# Design review of a nanobody against bacterial MoaF

The nanobody covered a surface of the bacterial protein MoaF made of β-strands and their neighbouring loops, where aromatic and aliphatic side chains lay among glutamates and small polar residues. All structures and binding outcomes described here were computed, and none was measured in an experiment.

Target sequence: MPSRGRCRAFTDALIGMRNQYTYSPTERYEHIYLNDNFYAWQCLDGVEKGLADVDRCHYVQVAEDLYFFVWREKIIPTLGVILIDLQQMRTDGKIMGYQGSDFGALSNFPVGASAKILNVTRHQE

Starting nanobody: QLQLVESGGGLVQAGGSMRLSCAASRNIILYAVGWHRQAPGKQRELVAKIYVRTTEYADSVKGRFTISRDNTKNTVYLQMNSLKVEDTAVYYCAALQKYTPNEYWGQGTQVTVSS

This is the structural model for those sequences.
């Protein structure tokens, strides 16, 4: 296919996946991708163990099995931006957060995890 | 990267109170911050931990110690009441950043409880 430049496509490719993300021996999360604007998560181990939520997200396909995924958490205003690489089974990206209205207190740090697809739920009508 | 400096240690009589401070070099809102202690000849043990509004305490200090944080000052406190001789230790502040293997430790502050 001839290309005129970079092309992003809207996708539902993640919907129904349940994925585990391991950031370290002690930091592990589960994501469930509900629809194109929401995902659920829970912390299986680490700093947020026992916490879970459903948060807004957006994602687009940027290459085969490579998705740009962005979310905003409600508990603490945190912006996350990652690439989900389902060929290499890993993620890479950044997290930003700040304390309430103090914009000078911004946290900004890189993150990456190994990924595992636990299952995929398919909807039938 | 993140630097932690403990203060407030010293000598106190049994039954007394003391407050330790852990000052961070930058924003710690996305960190779990904990106090650990190490008595001579013993392994380091978690005393108290705080993340957001969730707190956790070792059984030996429940009801006597209170951990709190002031995010505008990037500081975590340990209020120690009803101190016992067995609370004598070097107290270390530690922070774990979510989504990472990173642990950050202060150099410690001595707490000595005399009878």
């Amino acid at each position: 296919m001839p290309s005129r430049g970079r092309c992003r496509a809207f996708t539902d490719a993640l919907i129904g996946m349940r994925n585990q993300y391991t950031y370290s021996p002690t930091e592990r999360y589960e994501h469930i991708y509900l629809n194109d604007n929401f995902y659920a998560w829970q912390c299986l181990d680490g700093v947020e163990k026992g916490l879970a939520d459903v948060d807004r997200c957006h994602y687009v396909q940027v290459a085969e099995d490579l998705y740009f995924f962005v979310w905003r958490e409600k508990i603490i205003p945190t912006l996350g931006v990652i690439l989900i690489d389902l060929q290499q089974m890993r993620t890479d990206g950044k997290i930003m957060g700040y304390q309430g209205s103090d914009f000078g207190a911004l946290s900004n740090f890189p993150v990456g995890a190994s990924a595992k697809i636990l299952n995929v739920t398919r909807h039938q009508e | 990267q993140l630097q932690l400096v403990e203060s407030g240690g010293g000598l106190v009589q049994a039954g007394g109170s003391m407050r330790l401070s852990c000052a961070a070099s930058r924003n710690i809102i996305l960190y779990a911050v904990g106090w650990h202690r190490q008595a001579p000849g013993k392994q380091r043990e978690l005393v108290a931990k705080i993340y957001v509004r969730t707190t956790e305490y070792a059984d030996s200090v429940k009801g006597r110690f209170t951990i709190s944080r002031d995010n505008t000052k990037n500081t975590v406190y340990l209020q120690m009441n009803s101190l016992k001789v067995e609370d004598t230790a070097v107290y270390y502040c530690a922070a774990l950043q979510k989504y990472t293997p990173n642990e950050y430790w202060g150099q410690g502050t001595q707490v000595t409880v005399s009878s």

Residues are numbered sequentially along each chain, without an antibody numbering scheme. In the starting model, CDR1 lay against target Ile76, Ser107 and Phe109, and CDR2 against target Val47, Glu48 and Leu51. CDR3 reached target Tyr23, Tyr29, Glu73 and Ile95. Each round mutated the best design so far, called the reference, which at first was the starting nanobody. Mutations always refer to the binder.

## 1. Leu30Met/Leu96Tyr/Thr100Asp

Leu30Met/Leu96Tyr/Thr100Asp was predicted to be deleterious and was dropped. In the reference, binder Leu30 rested against target Ile76, Thr78, Ser107 and Phe109, while Leu96 met target Val47 and Thr100 met target Phe109. The mutant could not be placed reliably on the target, so its contacts were unknown, and no single mutation could be blamed.

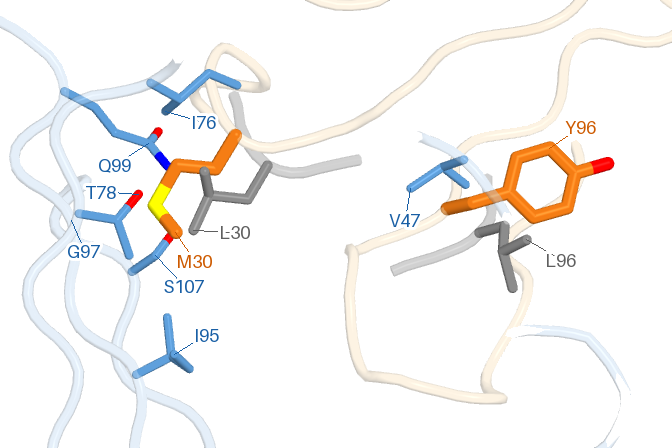
Leu30Met and Leu96Tyr near target Val47, Ile76, Thr78 and Ser107, with old side chains in gray, new ones in orange and target residues in blue. Each close-up shows one of several predicted models, with close polar atoms joined by dashes; the discussion ignores those that don't recur across predictions.

## 2. Leu96Lys

Leu96Lys, in CDR3, was predicted to be neutral. Lysine kept the contact with target Val47 and added a salt bridge to target Glu27. Elsewhere, binder Leu30 and Tyr99 lost their packing against target Phe109, and binder Lys98 left target Val47, which may have offset the new charge pair. The reference was unchanged.

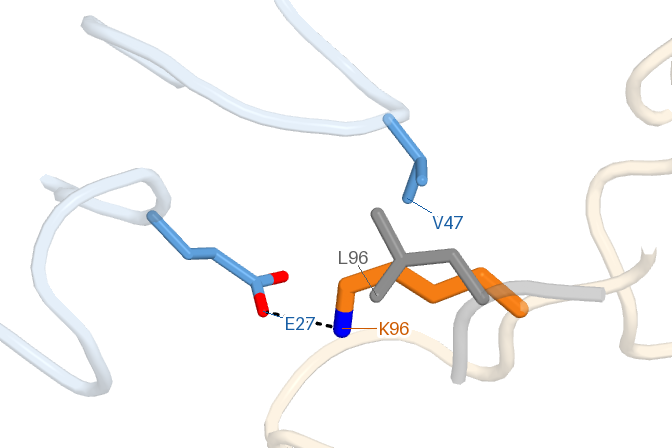
Leu96Lys with target Glu27 and Val47.

## 3. Asn27Asp

Asn27Asp, in CDR1, made no appreciable difference to predicted binding and was not kept. Asparagine had lain against target Ala105 and hydrogen-bonded to its backbone, whereas aspartate only grazed that residue. The hydrogen bond therefore seemed to contribute little.

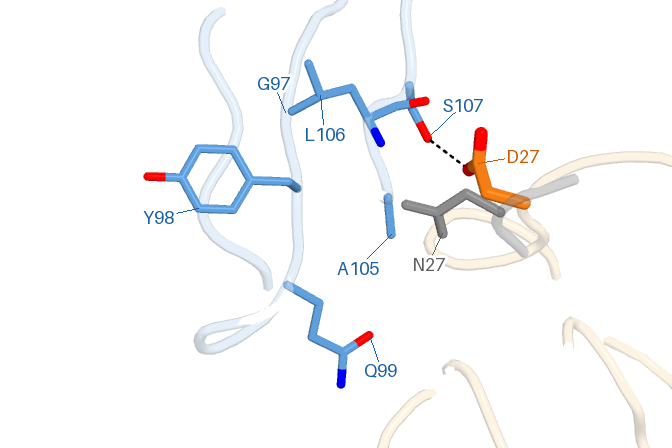
Asn27Asp with target Gln99, Ala105, Leu106 and Ser107.

## 4. Lys98Pro

With Lys98Pro in CDR3, the nanobody was predicted to bind worse. Lysine had formed salt bridges with target Glu48 and Glu73 and leaned on target Val47. The mutant gave no dependable model of the complex. Proline both removes the charge and restricts the backbone, and either could have been responsible. Lysine stayed.

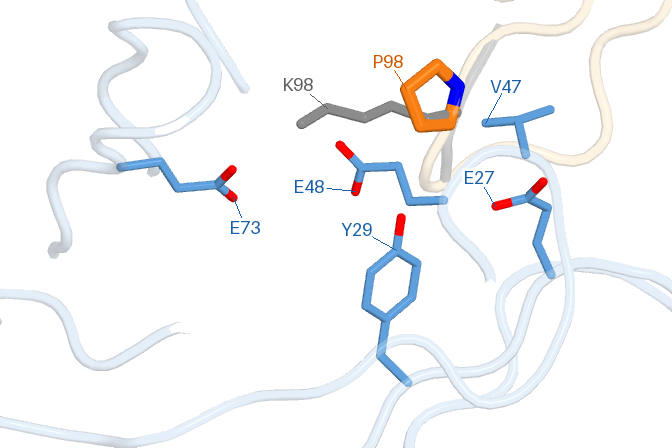
Lys98Pro with target Val47, Glu48 and Glu73.

## 5. Leu30Tyr/Ala32Ile/Thr100Asn

The predicted effect of Leu30Tyr/Ala32Ile/Thr100Asn was negative, and the reference stood. Binder Leu30 and Thr100 had both touched target Phe109, and Ala32 had sat against target Val47. Larger side chains at both CDR1 positions may have crowded the interface, but the mutant's placement was too uncertain to confirm this.

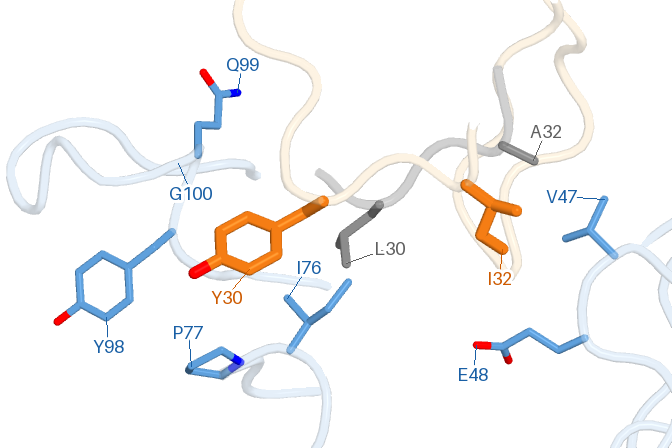
Leu30Tyr and Ala32Ile with target Val47, Glu48, Ile76 and Tyr98.

## 6. Leu30His

Leu30His, in CDR1, was predicted to be beneficial and entered the reference. Histidine retained leucine's packing against target Ile76, Ser107 and Phe109, reached Gly97, and hydrogen-bonded to Thr78 and Ser107. Binder Asn27 and Ile29 also gained contact with target Ser107. A flat ring with polar nitrogens plausibly suited a site that mixed hydrophobic side chains with hydroxyl groups, although the gain could not be assigned to the hydrogen bonds themselves.

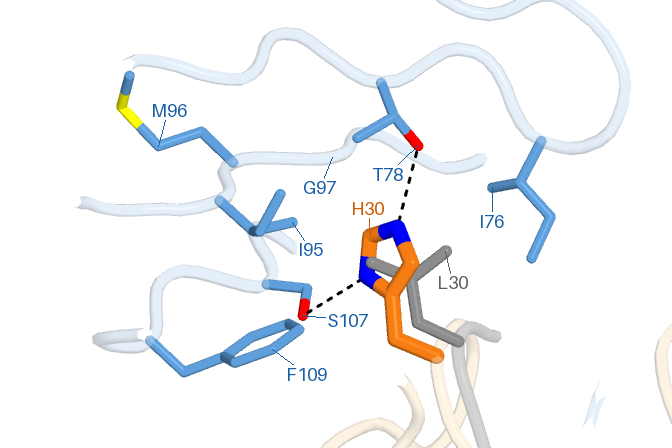
Leu30His with target Ile76, Thr78, Gly97, Ser107 and Phe109.

## 7. Leu96Lys

Leu96Lys, now made alongside His30, was again predicted to be neutral. Lysine still met target Val47, and this time it hydrogen-bonded to target Thr26 and lay against Glu27. Contacts shifted elsewhere, with binder Ile29 gaining target Ile76 but losing Tyr98 and Ser107. The added polar contact brought no net advantage, and leucine remained.

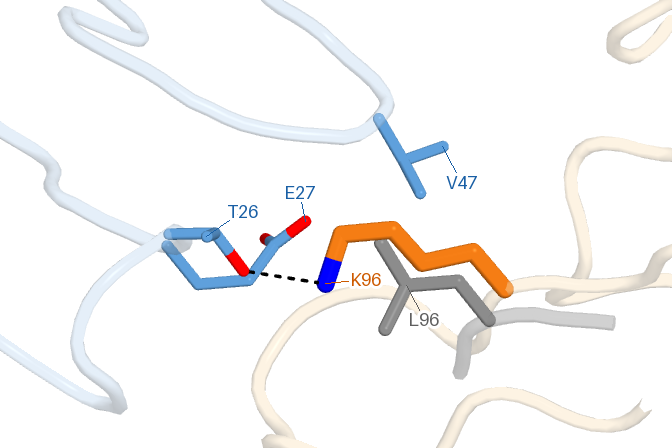
Leu96Lys with target Thr26, Glu27 and Val47.

## 8. Pro101Tyr

Pro101Tyr, in CDR3, was predicted to weaken binding and was discarded. Tyrosine touched target Ser24 as proline had. The backbone of binder Thr100 gained a hydrogen bond to that serine, while binder His30 lost contact with target Gly97. These small shifts did not clearly explain the result, though the larger ring found no new partner.

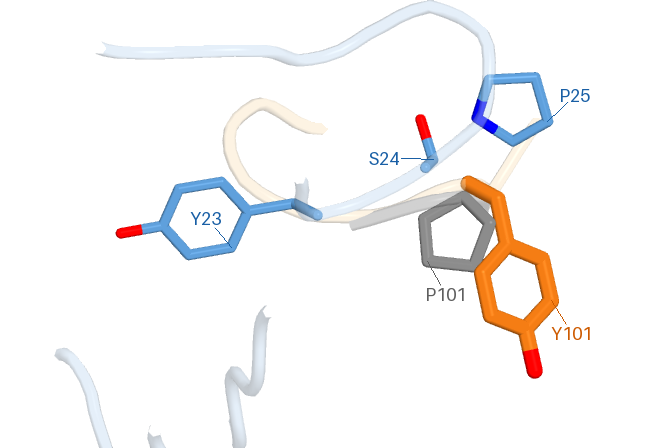
Pro101Tyr with target Tyr23, Ser24 and Pro25.

## 9. His30Phe

His30Phe left predicted binding about the same, so histidine was retained. Phenylalanine gave up the hydrogen bonds to target Thr78 and Ser107 but packed more broadly, extending to target Ile95 and Met96. Wider nonpolar contact apparently could stand in for polar bonding at this site.

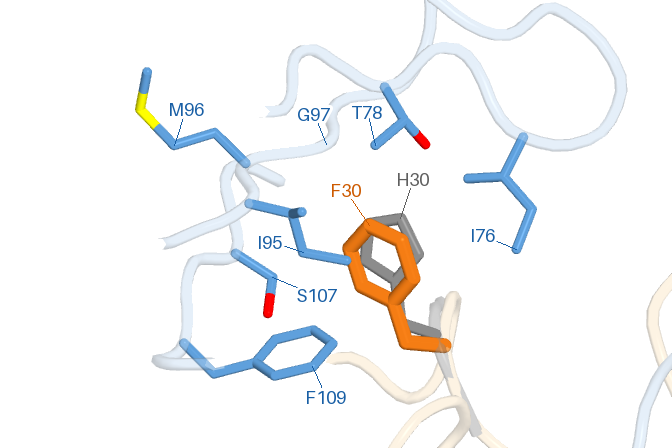
His30Phe with target Thr78, Ile95, Met96, Ser107 and Phe109.

## 10. Ala32Val

Ala32Val, in CDR1, was predicted to be deleterious. Both side chains touched only target Val47, so the contacts offered no direct explanation. One inference was that the space accommodated a methyl group more easily than a branched side chain. Alanine was kept.

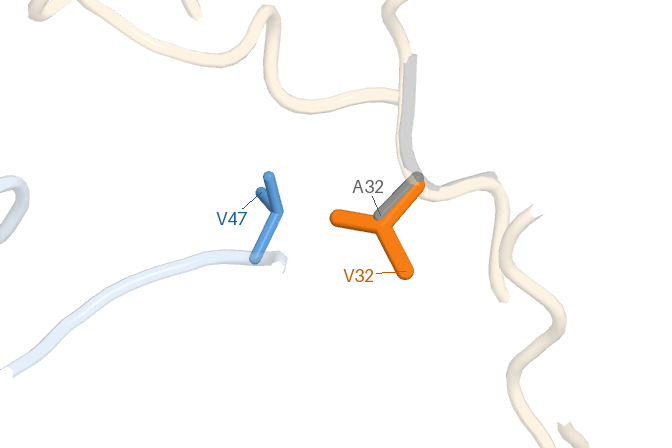
Ala32Val with target Val47.

## 11. Asn27Gly/Gln97Asp/Tyr99Leu

The Asn27Gly/Gln97Asp/Tyr99Leu mutant was predicted to bind far worse and was rejected. It yielded no trustworthy bound arrangement. In the reference, binder Tyr99 nestled among target Tyr23, Tyr29, Ile95, Phe109 and Val111 and hydrogen-bonded to Glu73. Binder Gln97 touched target Phe109, and Asn27 bonded to the backbone of target Leu106. Losing the aromatic ring was a likely cause, but a new charge beside target Phe109 or a looser CDR1 could also have contributed.

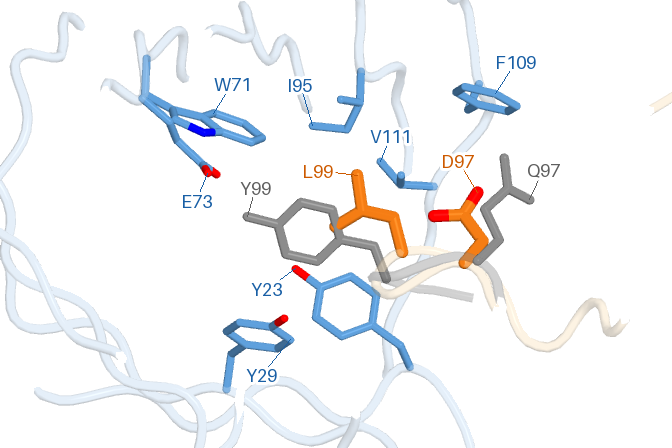
Tyr99Leu and Gln97Asp with target Tyr23, Tyr29, Glu73, Ile95 and Phe109.

## 12. His30Leu/Val52Ala/Leu96His

Together, His30Leu/Val52Ala/Leu96His were predicted to be neutral, and none was carried forward. Leucine kept histidine's packing partners without the hydrogen bonds to target Thr78 and Ser107. In CDR2, Ala52 still reached target Ile76, while His96 in CDR3 only brushed target Val47. These positions appeared tolerant, although opposing effects could have cancelled.

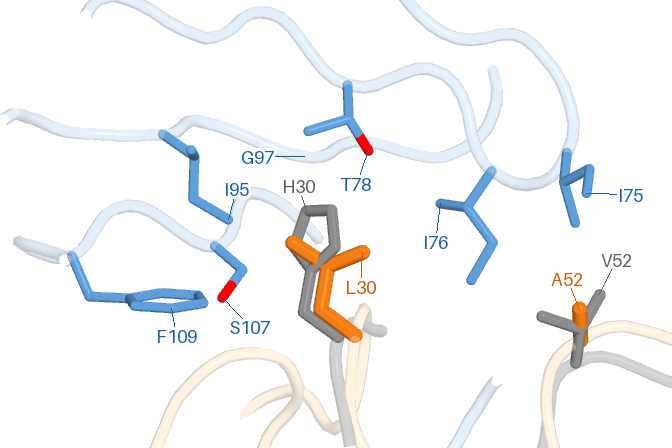
His30Leu and Val52Ala with target Ile76, Thr78, Ser107 and Phe109.

## 13. Pro101Gly

The predicted effect of Pro101Gly was positive, and the mutant became the reference. Proline had rested on target Ser24, whereas glycine made only glancing contact with target Ser24, Thr26 and Glu27. Binder Asn27 moved its hydrogen bond from the backbone of target Leu106 to that of Ala105, while His30 lost target Gly97 and Lys98 lost target Val47. The contacts did not account for the gain, which may have come from letting CDR3 adopt a less strained shape than proline or tyrosine allowed.

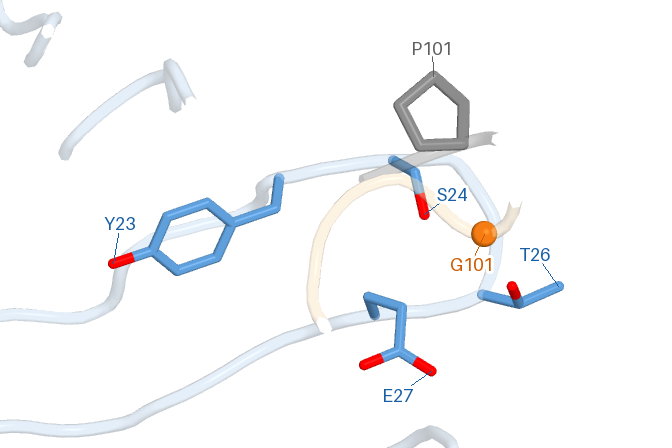
Pro101Gly with target Ser24, Thr26 and Glu27.

## 14. Val52Ala/Thr54Arg/Leu96Lys

With Val52Ala/Thr54Arg/Leu96Lys, the nanobody was predicted to bind better, and all three mutations joined the reference. Ala52 preserved the contact with target Ile76. Arg54, in CDR2, reached target Leu51, where threonine had made no consistent contact. Lys96 kept target Val47 and hydrogen-bonded to target Thr26. Since the other two mutations had appeared in neutral rounds, the long arginine side chain was a plausible source of the gain, but it was not tested alone.

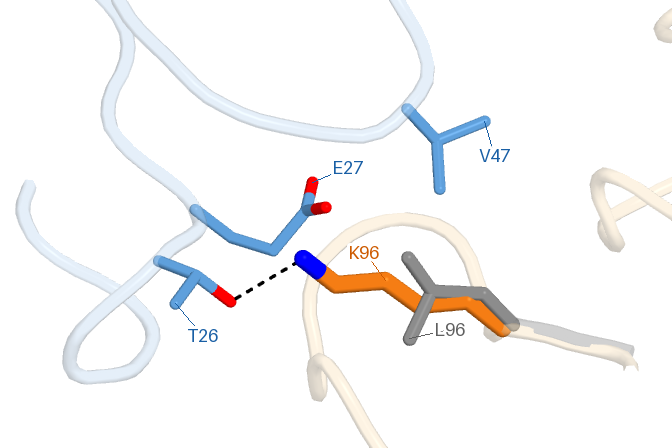
Leu96Lys with target Thr26, Glu27 and Val47.

## 15. Ile28Phe/His30Ala/Arg54Glu

Ile28Phe/His30Ala/Arg54Glu was predicted to be deleterious, leaving the reference in place. Binder position 28 had no lasting contact with either side chain. Ala30 kept only target Phe109, losing Ile76 and the hydrogen bonds to Thr78 and Ser107, and Glu54 did not hold arginine's contact with target Leu51. An underfilled site at position 30, or a negative charge near an acidic part of the target, could each have mattered.

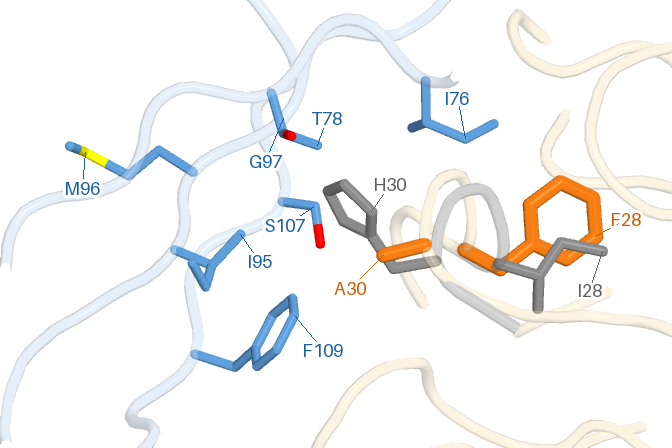
His30Ala and Ile28Phe with target Ile76, Thr78, Ser107 and Phe109.

## 16. Asn27Met

Asn27Met had a neutral predicted effect and was not adopted. Methionine lost the hydrogen bond to the backbone of target Ala105 but lay along target Gln99, Ala105, Leu106 and Ser107. Binder His30 meanwhile lost contact with target Ile76. As with aspartate, position 27 seemed fairly indifferent to side-chain chemistry.

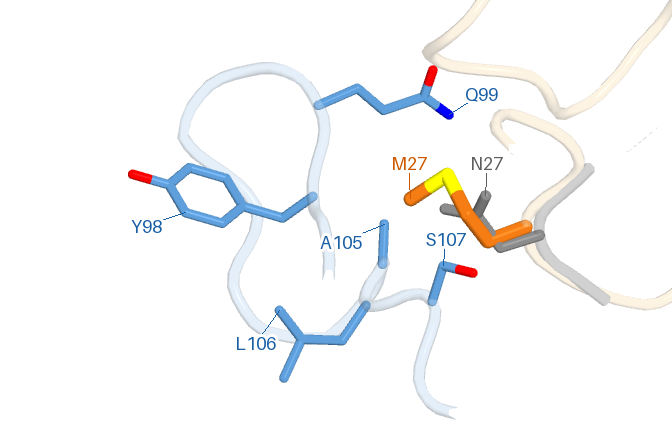
Asn27Met with target Gln99, Ala105, Leu106 and Ser107.

## 17. Ile29Tyr/His30Ser/Tyr51Leu

The predicted effect of Ile29Tyr/His30Ser/Tyr51Leu was strongly negative, and the set was dropped. Binder Ile29 had fitted against target Ile76, Gly97, Tyr98, Gln99 and Ser107, but its replacement met only Pro77 and Gln99. Ser30 retained just target Phe109. In CDR2, Leu51 still touched target Glu48 and Ile76 but lost target Val47 and Leu51, along with the hydrogen bond to Glu48. Contacts thinned at all three positions, so the penalty could not be traced to one.

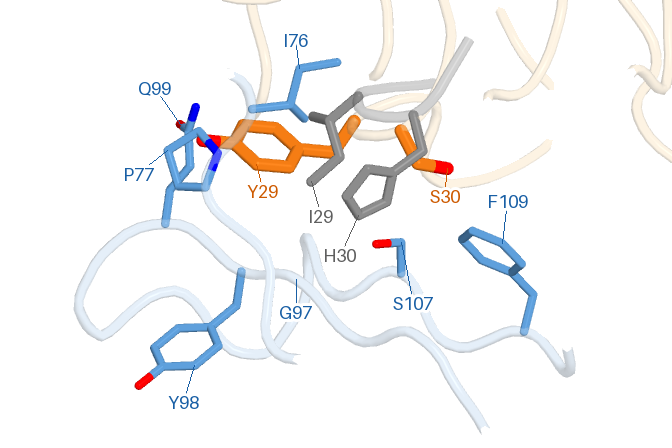
Ile29Tyr and His30Ser with target Ile76, Pro77, Gln99, Ser107 and Phe109.

## 18. His30Leu

His30Leu on its own was predicted to be neutral, and histidine stayed. Leucine replaced the hydrogen bonds to target Thr78 and Ser107 with packing against Gly97 and Ser107, and binder Lys98 regained target Val47. Reversing the mutation of round 6 thus cost little here, suggesting that histidine's advantage depended on the surrounding sequence.

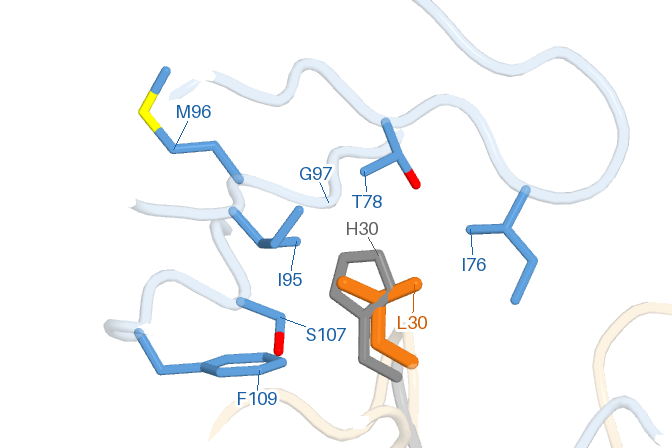
His30Leu with target Ile76, Thr78, Gly97, Ser107 and Phe109.

## 19. Tyr99Phe

The Tyr99Phe mutant was predicted to bind about as well as the reference and did not replace it. Phenylalanine kept the packing against target Tyr23, Tyr29, Ile95, Phe109 and Val111, as well as the backbone hydrogen bond to target Glu27. Only the hydroxyl's bond to target Glu73 disappeared, implying that the ring mattered more than its hydroxyl.

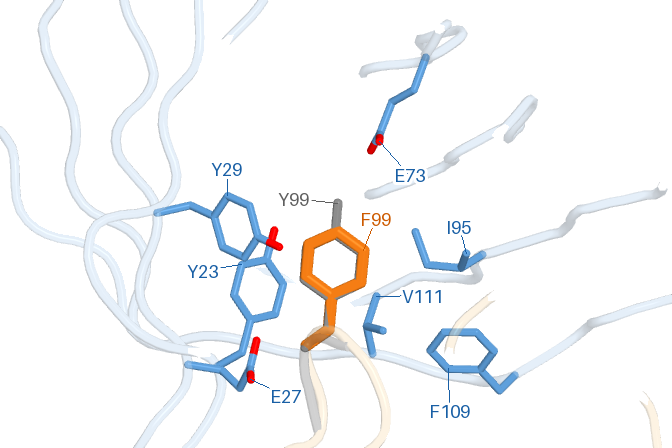
Tyr99Phe with target Tyr23, Tyr29, Glu73, Ile95, Phe109 and Val111.

## The final design

The best design came from round 14 and carried Leu30His/Val52Ala/Thr54Arg/Leu96Lys/Pro101Gly. It was predicted to bind far better than the starting nanobody, with moderate confidence in the modelled interface.

Final nanobody: QLQLVESGGGLVQAGGSMRLSCAASRNIIHYAVGWHRQAPGKQRELVAKIYARRTEYADSVKGRFTISRDNTKNTVYLQMNSLKVEDTAVYYCAAKQKYTGNEYWGQGTQVTVSS

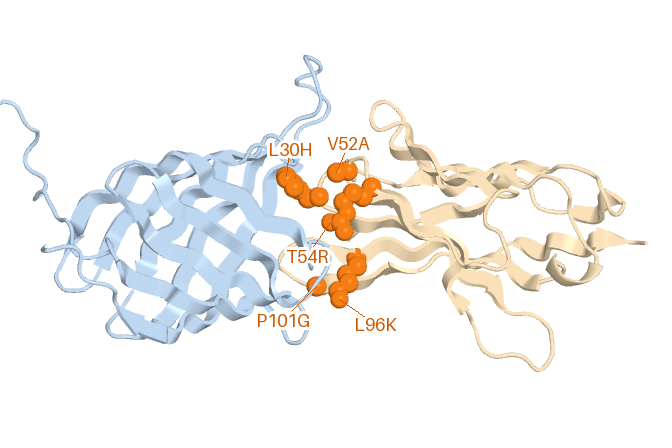
The final complex, with the target in pale blue, the binder in pale orange and side chains that differ from the start as orange spheres.

## What this target wants from a binder

In CDR3, the predictions favored an aromatic ring at position 99, either tyrosine or phenylalanine, in the hydrophobic patch around target Tyr23, Tyr29 and Phe109. Beside it, Lys98 paired with target Glu48 and Glu73. Glycine was preferred to proline at binder position 101, possibly for its flexibility.

In CDR1, they favored a side chain at position 30 large enough to span target Ile76 and Phe109. Histidine served, phenylalanine matched it, and so did leucine in later references. Binder Ile29 and Tyr51 also made broad contacts, though neither was mutated alone. Ala52, Arg54 and Lys96 were favored as a set, while position 27 accepted asparagine, aspartate or methionine.

The predictions argued against proline at binder position 98, tyrosine at 101 and valine at 32. Less directly, because the evidence came from combined mutations, they argued against shrinking position 30 to alanine or serine, removing the ring at 99, or replacing Ile29 and Tyr51. An extra hydrogen bond or salt bridge did not reliably improve predicted binding, so the models favored preserving the hydrophobic packing before adding polar contacts.